Nanobody mutations against bacterial 3-dehydroquinate dehydratase

Target sequence: MKVLIIHGPNMNLLGKHSQARLTLDKLNRSIRRFSREQSIQIKIFQTHDEAKVVTLLQRNRNKVDGVIISLGSWHPYAYTLLDTLKLINLPYRVVENKIIAKQYIEKTIFKLKNIIQNEDFEKAYIQGIKQVLNQ

Starting nanobody sequence: QVQLVESGGGLVQPGGSLRLSCAASGSIAAFSKVGWYRQAPGEQRESVASMVGLHLILYADSVKGRFTISRDNAKNTVALQMNSLKPEDTAVYYCHAIRPEGHKRYPYWGQGTQVTVSS

Predicted starting complex, target first:
């Protein structure tokens, strides 16, 4: 089983200007450790470019079994992303830190059933991986 | 070509137990996912239980604590032990597997076995 993981806007700055201990590098290490322990293949990307995410989704649509994506500020506006996810018809979950993303999720165009919120970002990603692989 | 054949379905009273078995014609070690789906009349097919990779076992919330998936690599079978059965568990149960081949994913389905839980 293979999962495409996309970290959205500002995830490269995770933990770099706050008292939070989690950085993107630590998050990616946790995800990779989980994946090795469970023999799951993963691809991880981070980008601020919505169009690059659309391209990644299309290029990988026949190569992966599910998609994990953090949207952040894309929540109210990413119609093209949402349309692409519907067209490729892959299991997906949006994953967010509950505290950081609160205001964006209030205005989301995405269905709440497809969104995992957790105070622990690592748990949100791991739960998302489990849910897309069980769909 | 992989063939999946289910057995063990039937009629049972609420609170009863059934054990489903799925025999595979190929090695189950070659599958990246094996598991059970179910479909009740008028509903979409849903995942019940699956084994992913080496150690990951996943259950639908509605069956956690009542159902147990297992495999026997020597017999090339996957089993679903269903305990504390409820009328809402009534469905056709399908064995499902995914075999990776390069970057492609090949899904396989059994013909299904009926499970009926009636008072």
């Amino acid at each position: 089983m293979k999962v495409l993981i996309i970290h959205g806007p500002n995830m490269n700055l995770l933990g770099k200007h706050s008292q939070a201990r989690l950085t993107l590098d630590k998050l990616n290490r946790s995800i990779r450790r989980f994946s090795r322990e469970q023999s799951i293949q993963i691809k991880i990307f981070q980008t601020h470019d919505e169009a690059k995410v659309v391209t990644l989704l299309q290029r990988n649509r026949n190569k992966v079994d599910g998609v994990i994506i953090s949207l952040g500020s894309w929540h109210p506006y990413a119609y093209t992303l949402l349309d692409t996810l519907k067209l490729i018809n892959l299991p997906y979950r949006v994953v967010e830190n509950k505290i950081i993303a609160k205001q964006y999720i209030e205005k989301t165009i995405f269905k709440l059933k497809n969104i995992i919120q957790n105070e622990d970002f690592e748990k949100a990603y791991i739960q998302g991986i489990k849910q897309v692989l069980n769909q | 070509q992989v063939q999946l054949v289910e057995s063990g379905g039937g009629l049972v009273q609420p609170g009863g137990s059934l054990r489903l078995s799925c025999a595979a014609s190929g090695s189950i070690a070659a599958f990246s996912k094996v598991g059970w789906y179910r479909q009740a009349p008028g509903e979409q097919r849903e995942s019940v239980a699956s084994m992913v990779g080496l150690h990951l076992i996943l259950y639908a919330d509605s069956v956690k604590g009542r159902f147990t998936i297992s495999r026997d690599n020597a017999k090339n079978t996957v089993a679903l032990q269903m305990n504390s059965l409820k009328p809402e568990d009534t469905a056709v149960y399908y064995c499902h597997a995914i075999r990776p081949e390069g970057h492609k994913r090949y899904p396989y389905w059994g013909q299904g076995t009926q499970v009926t839980v009636s008072s």

All structures and all changes in binding described here are computational predictions that no measurement has confirmed.

1. What do the binder mutations S32A, L54W and Y59F do? In the starting design, the first reference, S32 in CDR1 rests against target M1, while in CDR2, L54 meets target S39 and Y59 grazes target N134. Prediction: Binding is essentially unchanged, and the reference stays. Each new side chain keeps its predecessor's contact, and binder Y37 gains packing against target Q135. The larger tryptophan finds no new partner, which may be why its bulk brings no evident benefit.

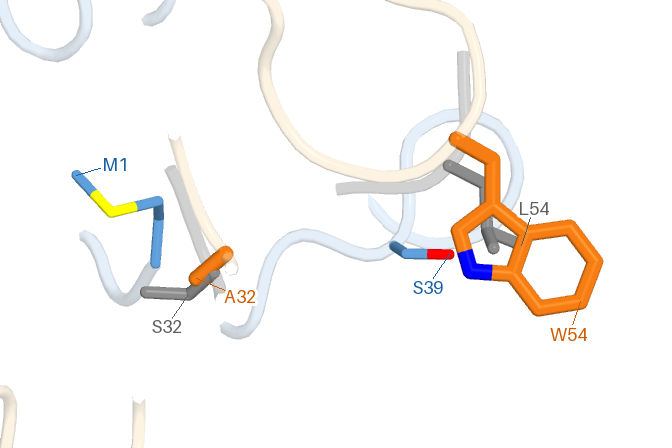
L54W and S32A, with old side chains in gray, new ones in orange, and target M1 and S39 in blue. In every panel, a dashed line is a polar contact in that particular model; the text follows the consensus of the predictions, so the two can differ.

2. How does the binder fare with S32F, K33N and L58F? S32 and K33 in CDR1 both lie against target M1, and K33 hydrogen-bonds to the backbone of target L133. L58 in CDR2 covers target K130, L133 and N134. Prediction: The variant ranks far lower and is dropped. It cannot be placed reliably on the target. Crowding by either phenylalanine or loss of the lysine's reach could be responsible.

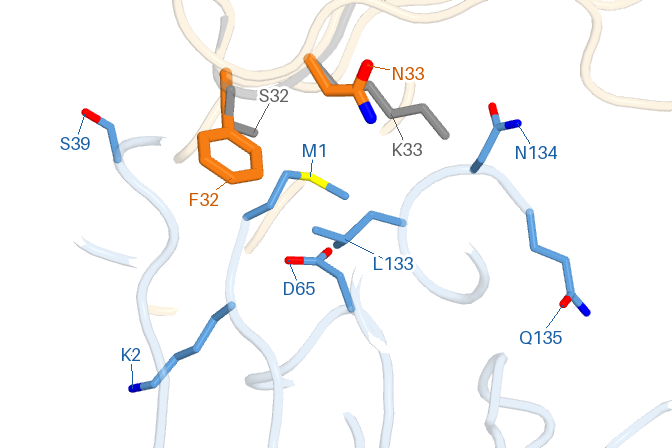
K33N and S32F, overlaid on the reference pose near target M1, L133, N134 and Q135.

3. What happens with R99L, at a CDR3 position that has no lasting contact with the target? Prediction: The variant ranks about level with the reference, which is retained. Leucine also finds no steady partner, although binder Y37 picks up packing on target Q135. Charge at position 99 appears to matter little.

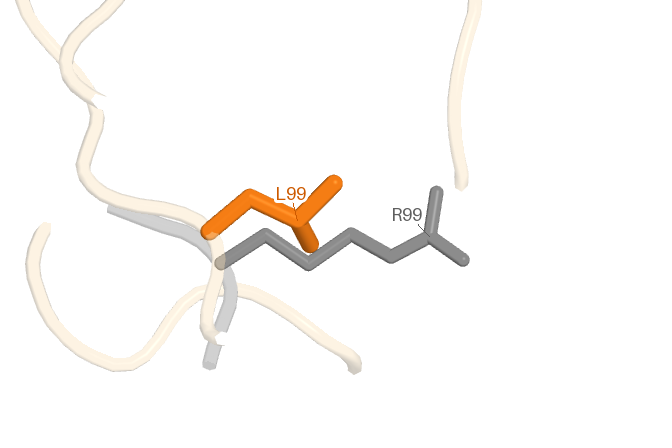
R99L, with no target residue near enough to be drawn.

4. What is the effect of R105Y? This CDR3 arginine lies against target D65, forms a salt bridge with it, and hydrogen-bonds to the backbone of target K63. Prediction: The mutation is predicted to destabilize the complex greatly and is discarded. No dependable binding arrangement emerges. Tyrosine cannot supply a positive charge opposite the aspartate, so the arginine is probably an anchor.

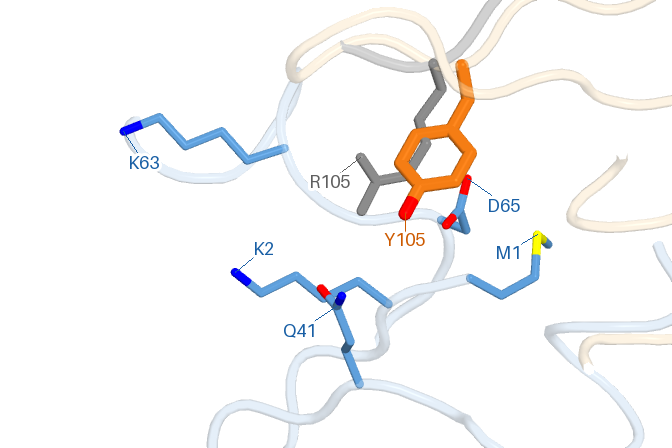
R105Y beside target M1, K63 and D65.

5. What follows from G53S, L54Q and I98Y? In CDR2, G53 only brushes target Q38 and S39, and L54 leans on that serine. I98 in CDR3 contacts target M1. Prediction: The variant outperforms the reference in silico and replaces it. S53 hydrogen-bonds to the backbone of target Q38 and packs against S39, while Q54 has no steady contact. Y98 keeps target M1 and adds packing and a hydrogen bond with D65. Binder H55 and L56 gain packing on target Q38 and I40, respectively, though V52 leaves target M1 and L56 loses its backbone hydrogen bond. The new hydroxyl groups plausibly help by reaching polar partners, but no mutation can be credited alone.

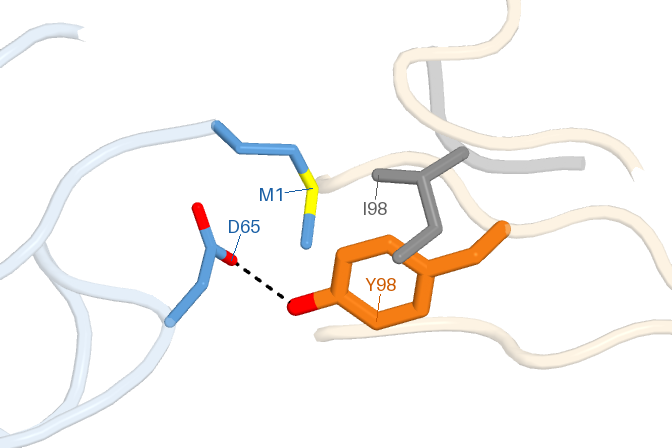
I98Y with target M1 and D65.

6. What does L58T do, given that this CDR2 leucine sits against target K130 and N134? Prediction: Computed binding is reduced, so leucine stays. Threonine keeps target N134 but loses K130. Nearby contacts shift too: binder S53 moves its hydrogen bond to the backbone of target S39, and binder L56 leaves target I40. The shorter, more polar threonine probably cannot cover the lysine's hydrocarbon stem.

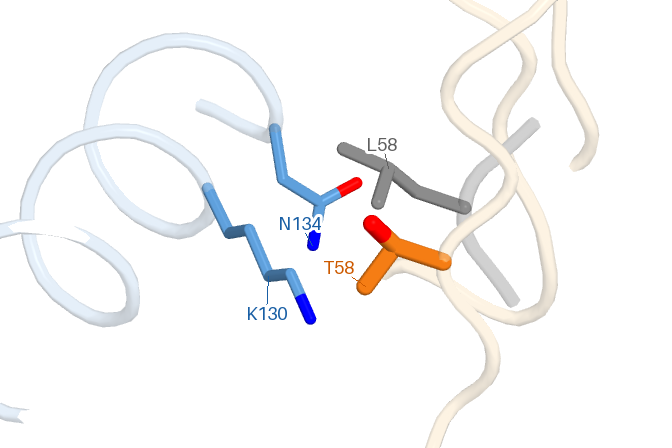
L58T with target K130 and N134.

7. How do L56R, L58E and R105Q affect the complex? L56 in CDR2 touches target Q38 and I40, L58 touches target K130 and N134, and R105 pairs with target D65. Prediction: The variant is far inferior by the score and is set aside. Its position on the target is uncertain. Removing the salt bridge is a likely cause, as in trial 4, though putting charges in place of the leucines may also cost hydrophobic packing.

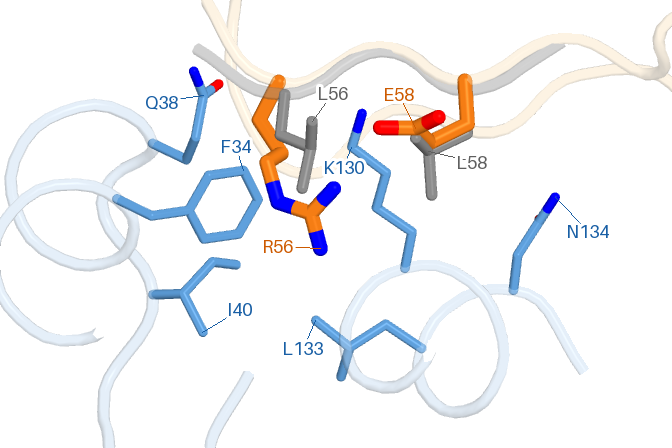
L56R and L58E, overlaid on the reference pose near target Q38, I40, K130 and N134.

8. What comes of S32A with P100I? S32 contacts target M1, whereas P100 in CDR3 has no consistent partner. Prediction: The pair is predicted to stabilize the complex, and this design becomes the reference. I100 now packs against target M1, which A32 only skims. Binder H103 and R105 both gain packing on target K63, and R105 hydrogen-bonds to its backbone. S32A was part of a neutral combination in trial 1, so the isoleucine, adding nonpolar surface and freeing the loop from proline's constraint, is the likelier contributor, though it is not tested alone.

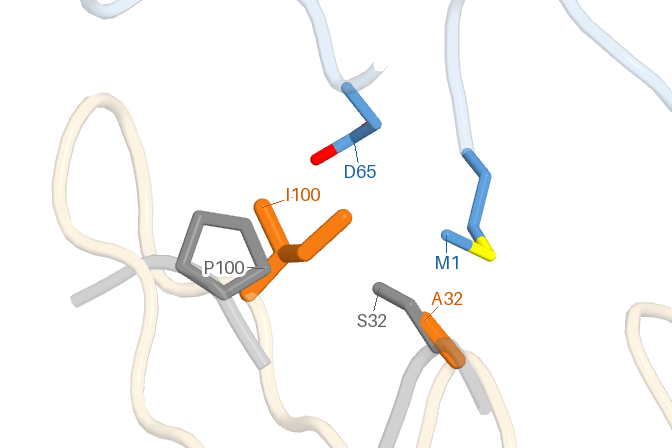
S32A and P100I with target M1 and D65.

9. Where do S53G, H55N and H103G leave the design? S53 bonds to the backbone of target Q38 and touches S39, H55 in CDR2 rests on target Q38, and H103 in CDR3 meets target K63. Prediction: Modelled binding is about the same, and the reference stands. G53 loses steady contact and G103 merely grazes target N62. N55 hydrogen-bonds to the backbone of target E37, and binder L58 gains target L133. These gains may offset the losses, or the lost contacts may be worth little.

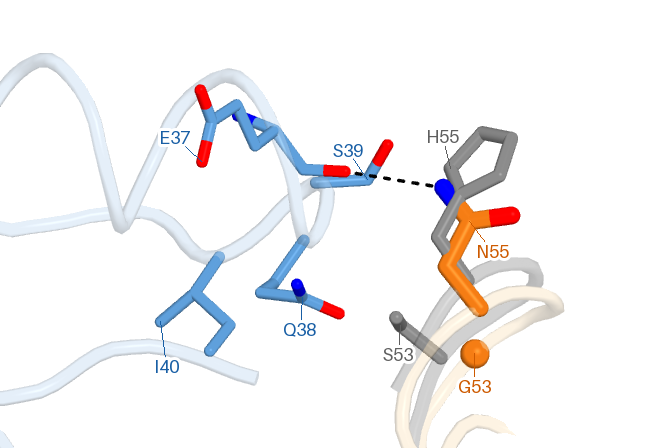
H55N and S53G with target E37, Q38, S39 and I40.

10. What if S53V is combined with L58F? The binder serine engages target Q38 and S39, and the leucine spans target K130 and N134. Prediction: The variant underperforms heavily in silico and is not kept. V53 still touches target S39 but has no hydroxyl to bond with, and F58 retains only target N134. Glycine also lacks that hydroxyl and was tolerated in trial 9, so valine's branched bulk or a poor fit of the ring seems a better explanation than the missing bond.

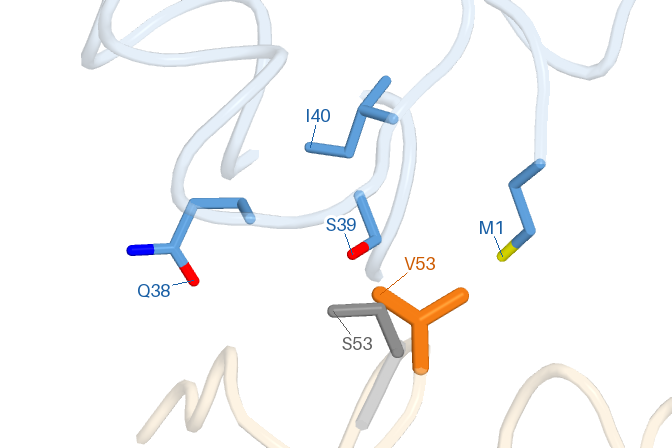
S53V with target M1, Q38, S39 and I40.

11. How does the design respond to A32L and S53Q? A32 lightly touches target M1, and S53 sits against target S39 while bonding to the Q38 backbone. Prediction: Expected binding is sharply reduced, leaving the reference in place. L32 packs against target M1, and Q53 hydrogen-bonds to the backbones of target M1 and S39. However, binder L56, I100 and H103 lose target I40, M1 and K63, respectively. The larger side chains may make their contacts at the expense of others.

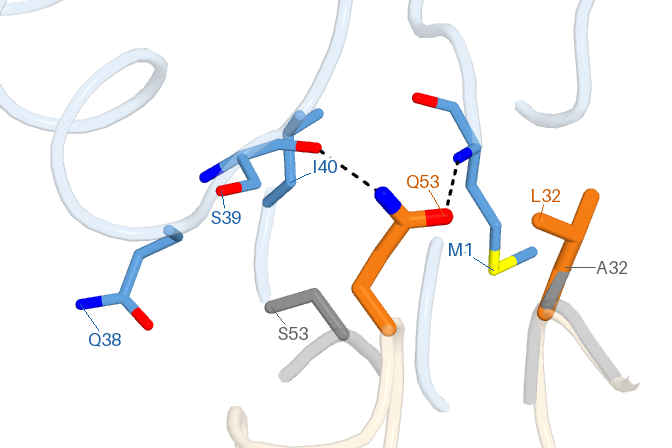
S53Q and A32L with target M1, Q38, S39 and I40.

12. What results from K33A, S50L and L56I? K33 contacts target M1 and the L133 backbone, S50 in CDR2 hydrogen-bonds to target N134, and L56 lies across target Q38 and I40. Prediction: This combination ranks far below the reference and is dropped. No reliable complex is modelled. Alanine and leucine cannot form side-chain hydrogen bonds, which may loosen the hold on the target's last helix, though isoleucine's different shape could contribute.

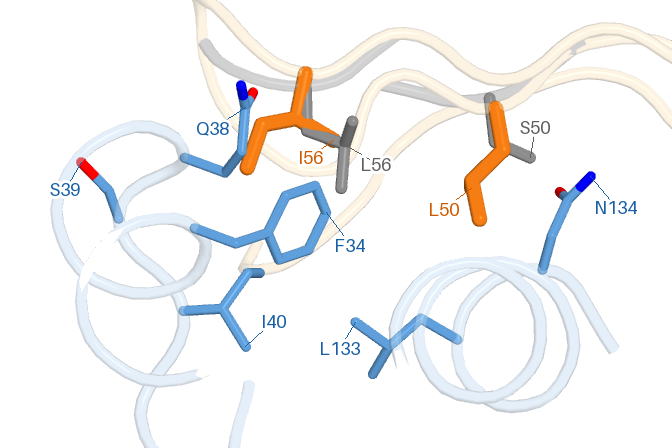
L56I and S50L, overlaid on the reference pose near target Q38, I40, L133 and N134.

13. What about V52I, L56W and H103W? V52 in CDR2 touches target L133, L56 touches target Q38 and I40, and H103 touches target K63. Prediction: The mutations are predicted to destabilize the complex severely, and none is carried forward. The binder's placement is too uncertain to assign contacts. Every replacement is larger, so crowding is plausible, but its source cannot be identified.

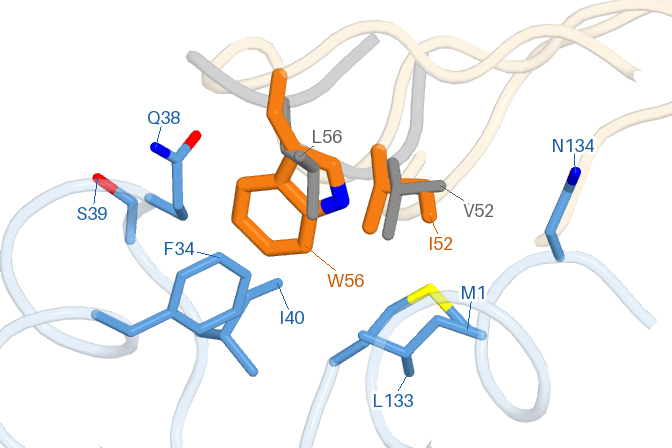
L56W and V52I, overlaid on the reference pose near target M1, Q38, I40 and L133.

14. What does A32L do alongside H55S? A32 skims target M1, and H55 lies against target Q38. Prediction: The variant is inferior by the score, and the reference holds. S55 hydrogen-bonds to the backbones of target E37 and Q38, while L32 hardly reaches target M1. Binder I100 and H103 lose their packing on the target, as in trial 11, which suggests that leucine at position 32 disturbs CDR3.

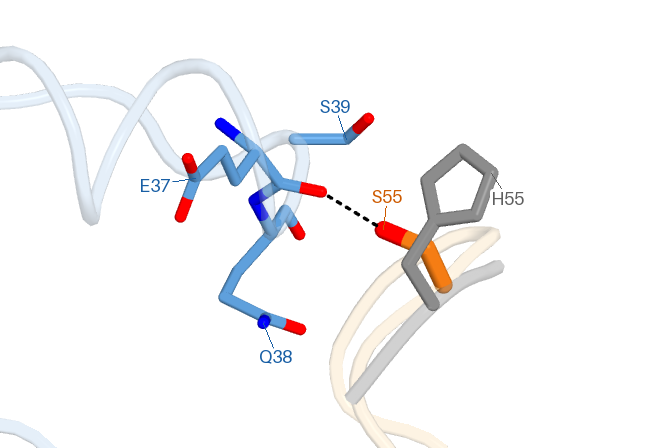
H55S with target E37, Q38 and S39.

15. How do H55N, Y98I and H103G compare with the reference? H55 contacts target Q38, Y98 touches target M1 and bonds to D65, and H103 meets target K63. Prediction: They perform about equally in silico and are not adopted. I98 and G103 make only glancing contacts, while N55 packs against target Q38 and hydrogen-bonds to target S39 and the E37 backbone. The asparagine may compensate for the other changes, so the tyrosine's own contribution remains unresolved.

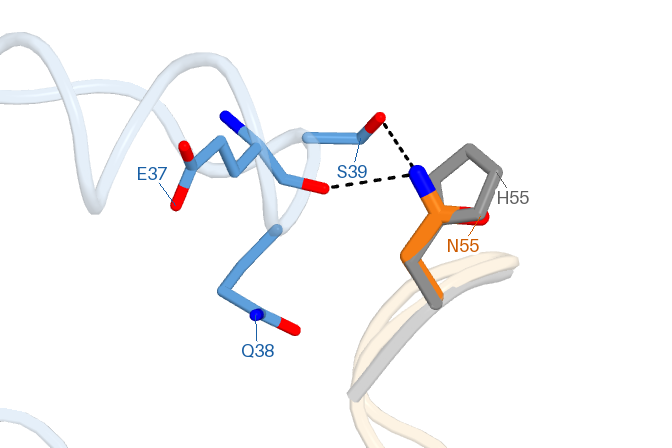
H55N with target E37, Q38 and S39.

16. What does S50N change, where the CDR2 serine hydrogen-bonds to target N134? Prediction: Computed binding is improved, and the variant becomes the reference. N50 bonds to the same residue, while binder framework S47 loses its hydrogen bond to the side chain of target N134. The longer amide may offer better geometry, but the contacts alone do not explain the gain.

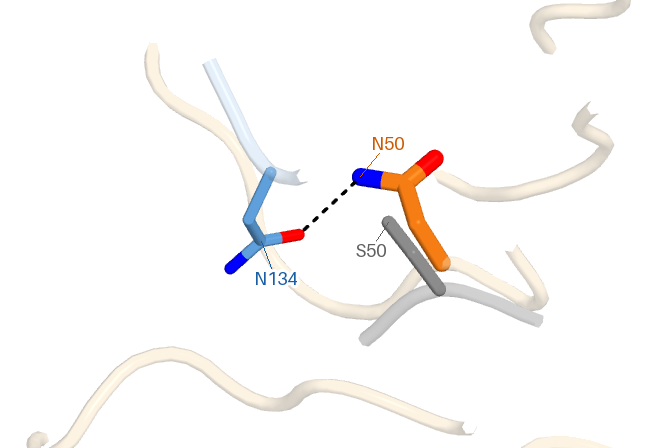
S50N with target N134.

The best design overall comes from trial 16 and carries S32A, S50N, G53S, L54Q, I98Y and P100I. It ranks far higher than the starting nanobody, and its interface is predicted with confidence.

Final nanobody sequence: QVQLVESGGGLVQPGGSLRLSCAASGSIAAFAKVGWYRQAPGEQRESVANMVSQHLILYADSVKGRFTISRDNAKNTVALQMNSLKPEDTAVYYCHAYRIEGHKRYPYWGQGTQVTVSS

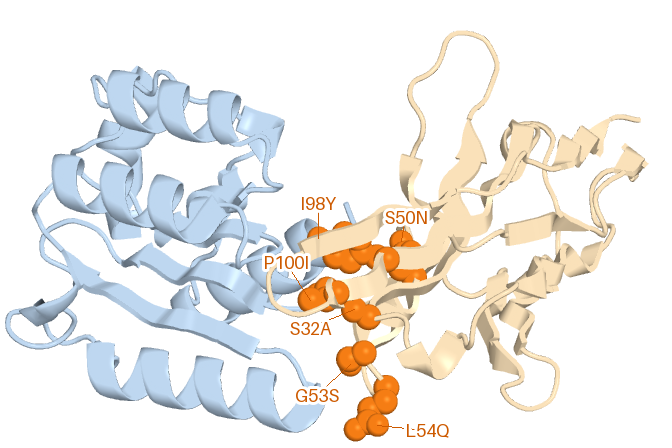
The whole final complex, with the target in pale blue, the binder in pale orange, and side chains that differ from the start as orange spheres.

What does this target want from a binder? The predictions favor a hold on both ends of the target chain. Target M1 is surrounded by nonpolar surface from binder K33, V52, Y98 and I100. At the other end, target L133, N134 and Q135 take hydrogen bonds from binder K33, Y37, S47 and N50, with asparagine preferred to serine at position 50. Single mutations also support arginine at binder position 105, opposite target D65, and leucine at 58, against target K130 and N134.

Along target Q38 to I40, the predictions favor a small residue at binder position 53, serine or glycine, with histidine or asparagine at 55 and leucine at 56, although this evidence comes from combined mutations. Binder positions 54, 59 and 99 appear tolerant of the changes tried. The predictions disfavor replacing R105 or L58 and, less certainly, adding bulk at 32, 53 or 56 or removing the hydrogen-bonding side chains at 33 and 50.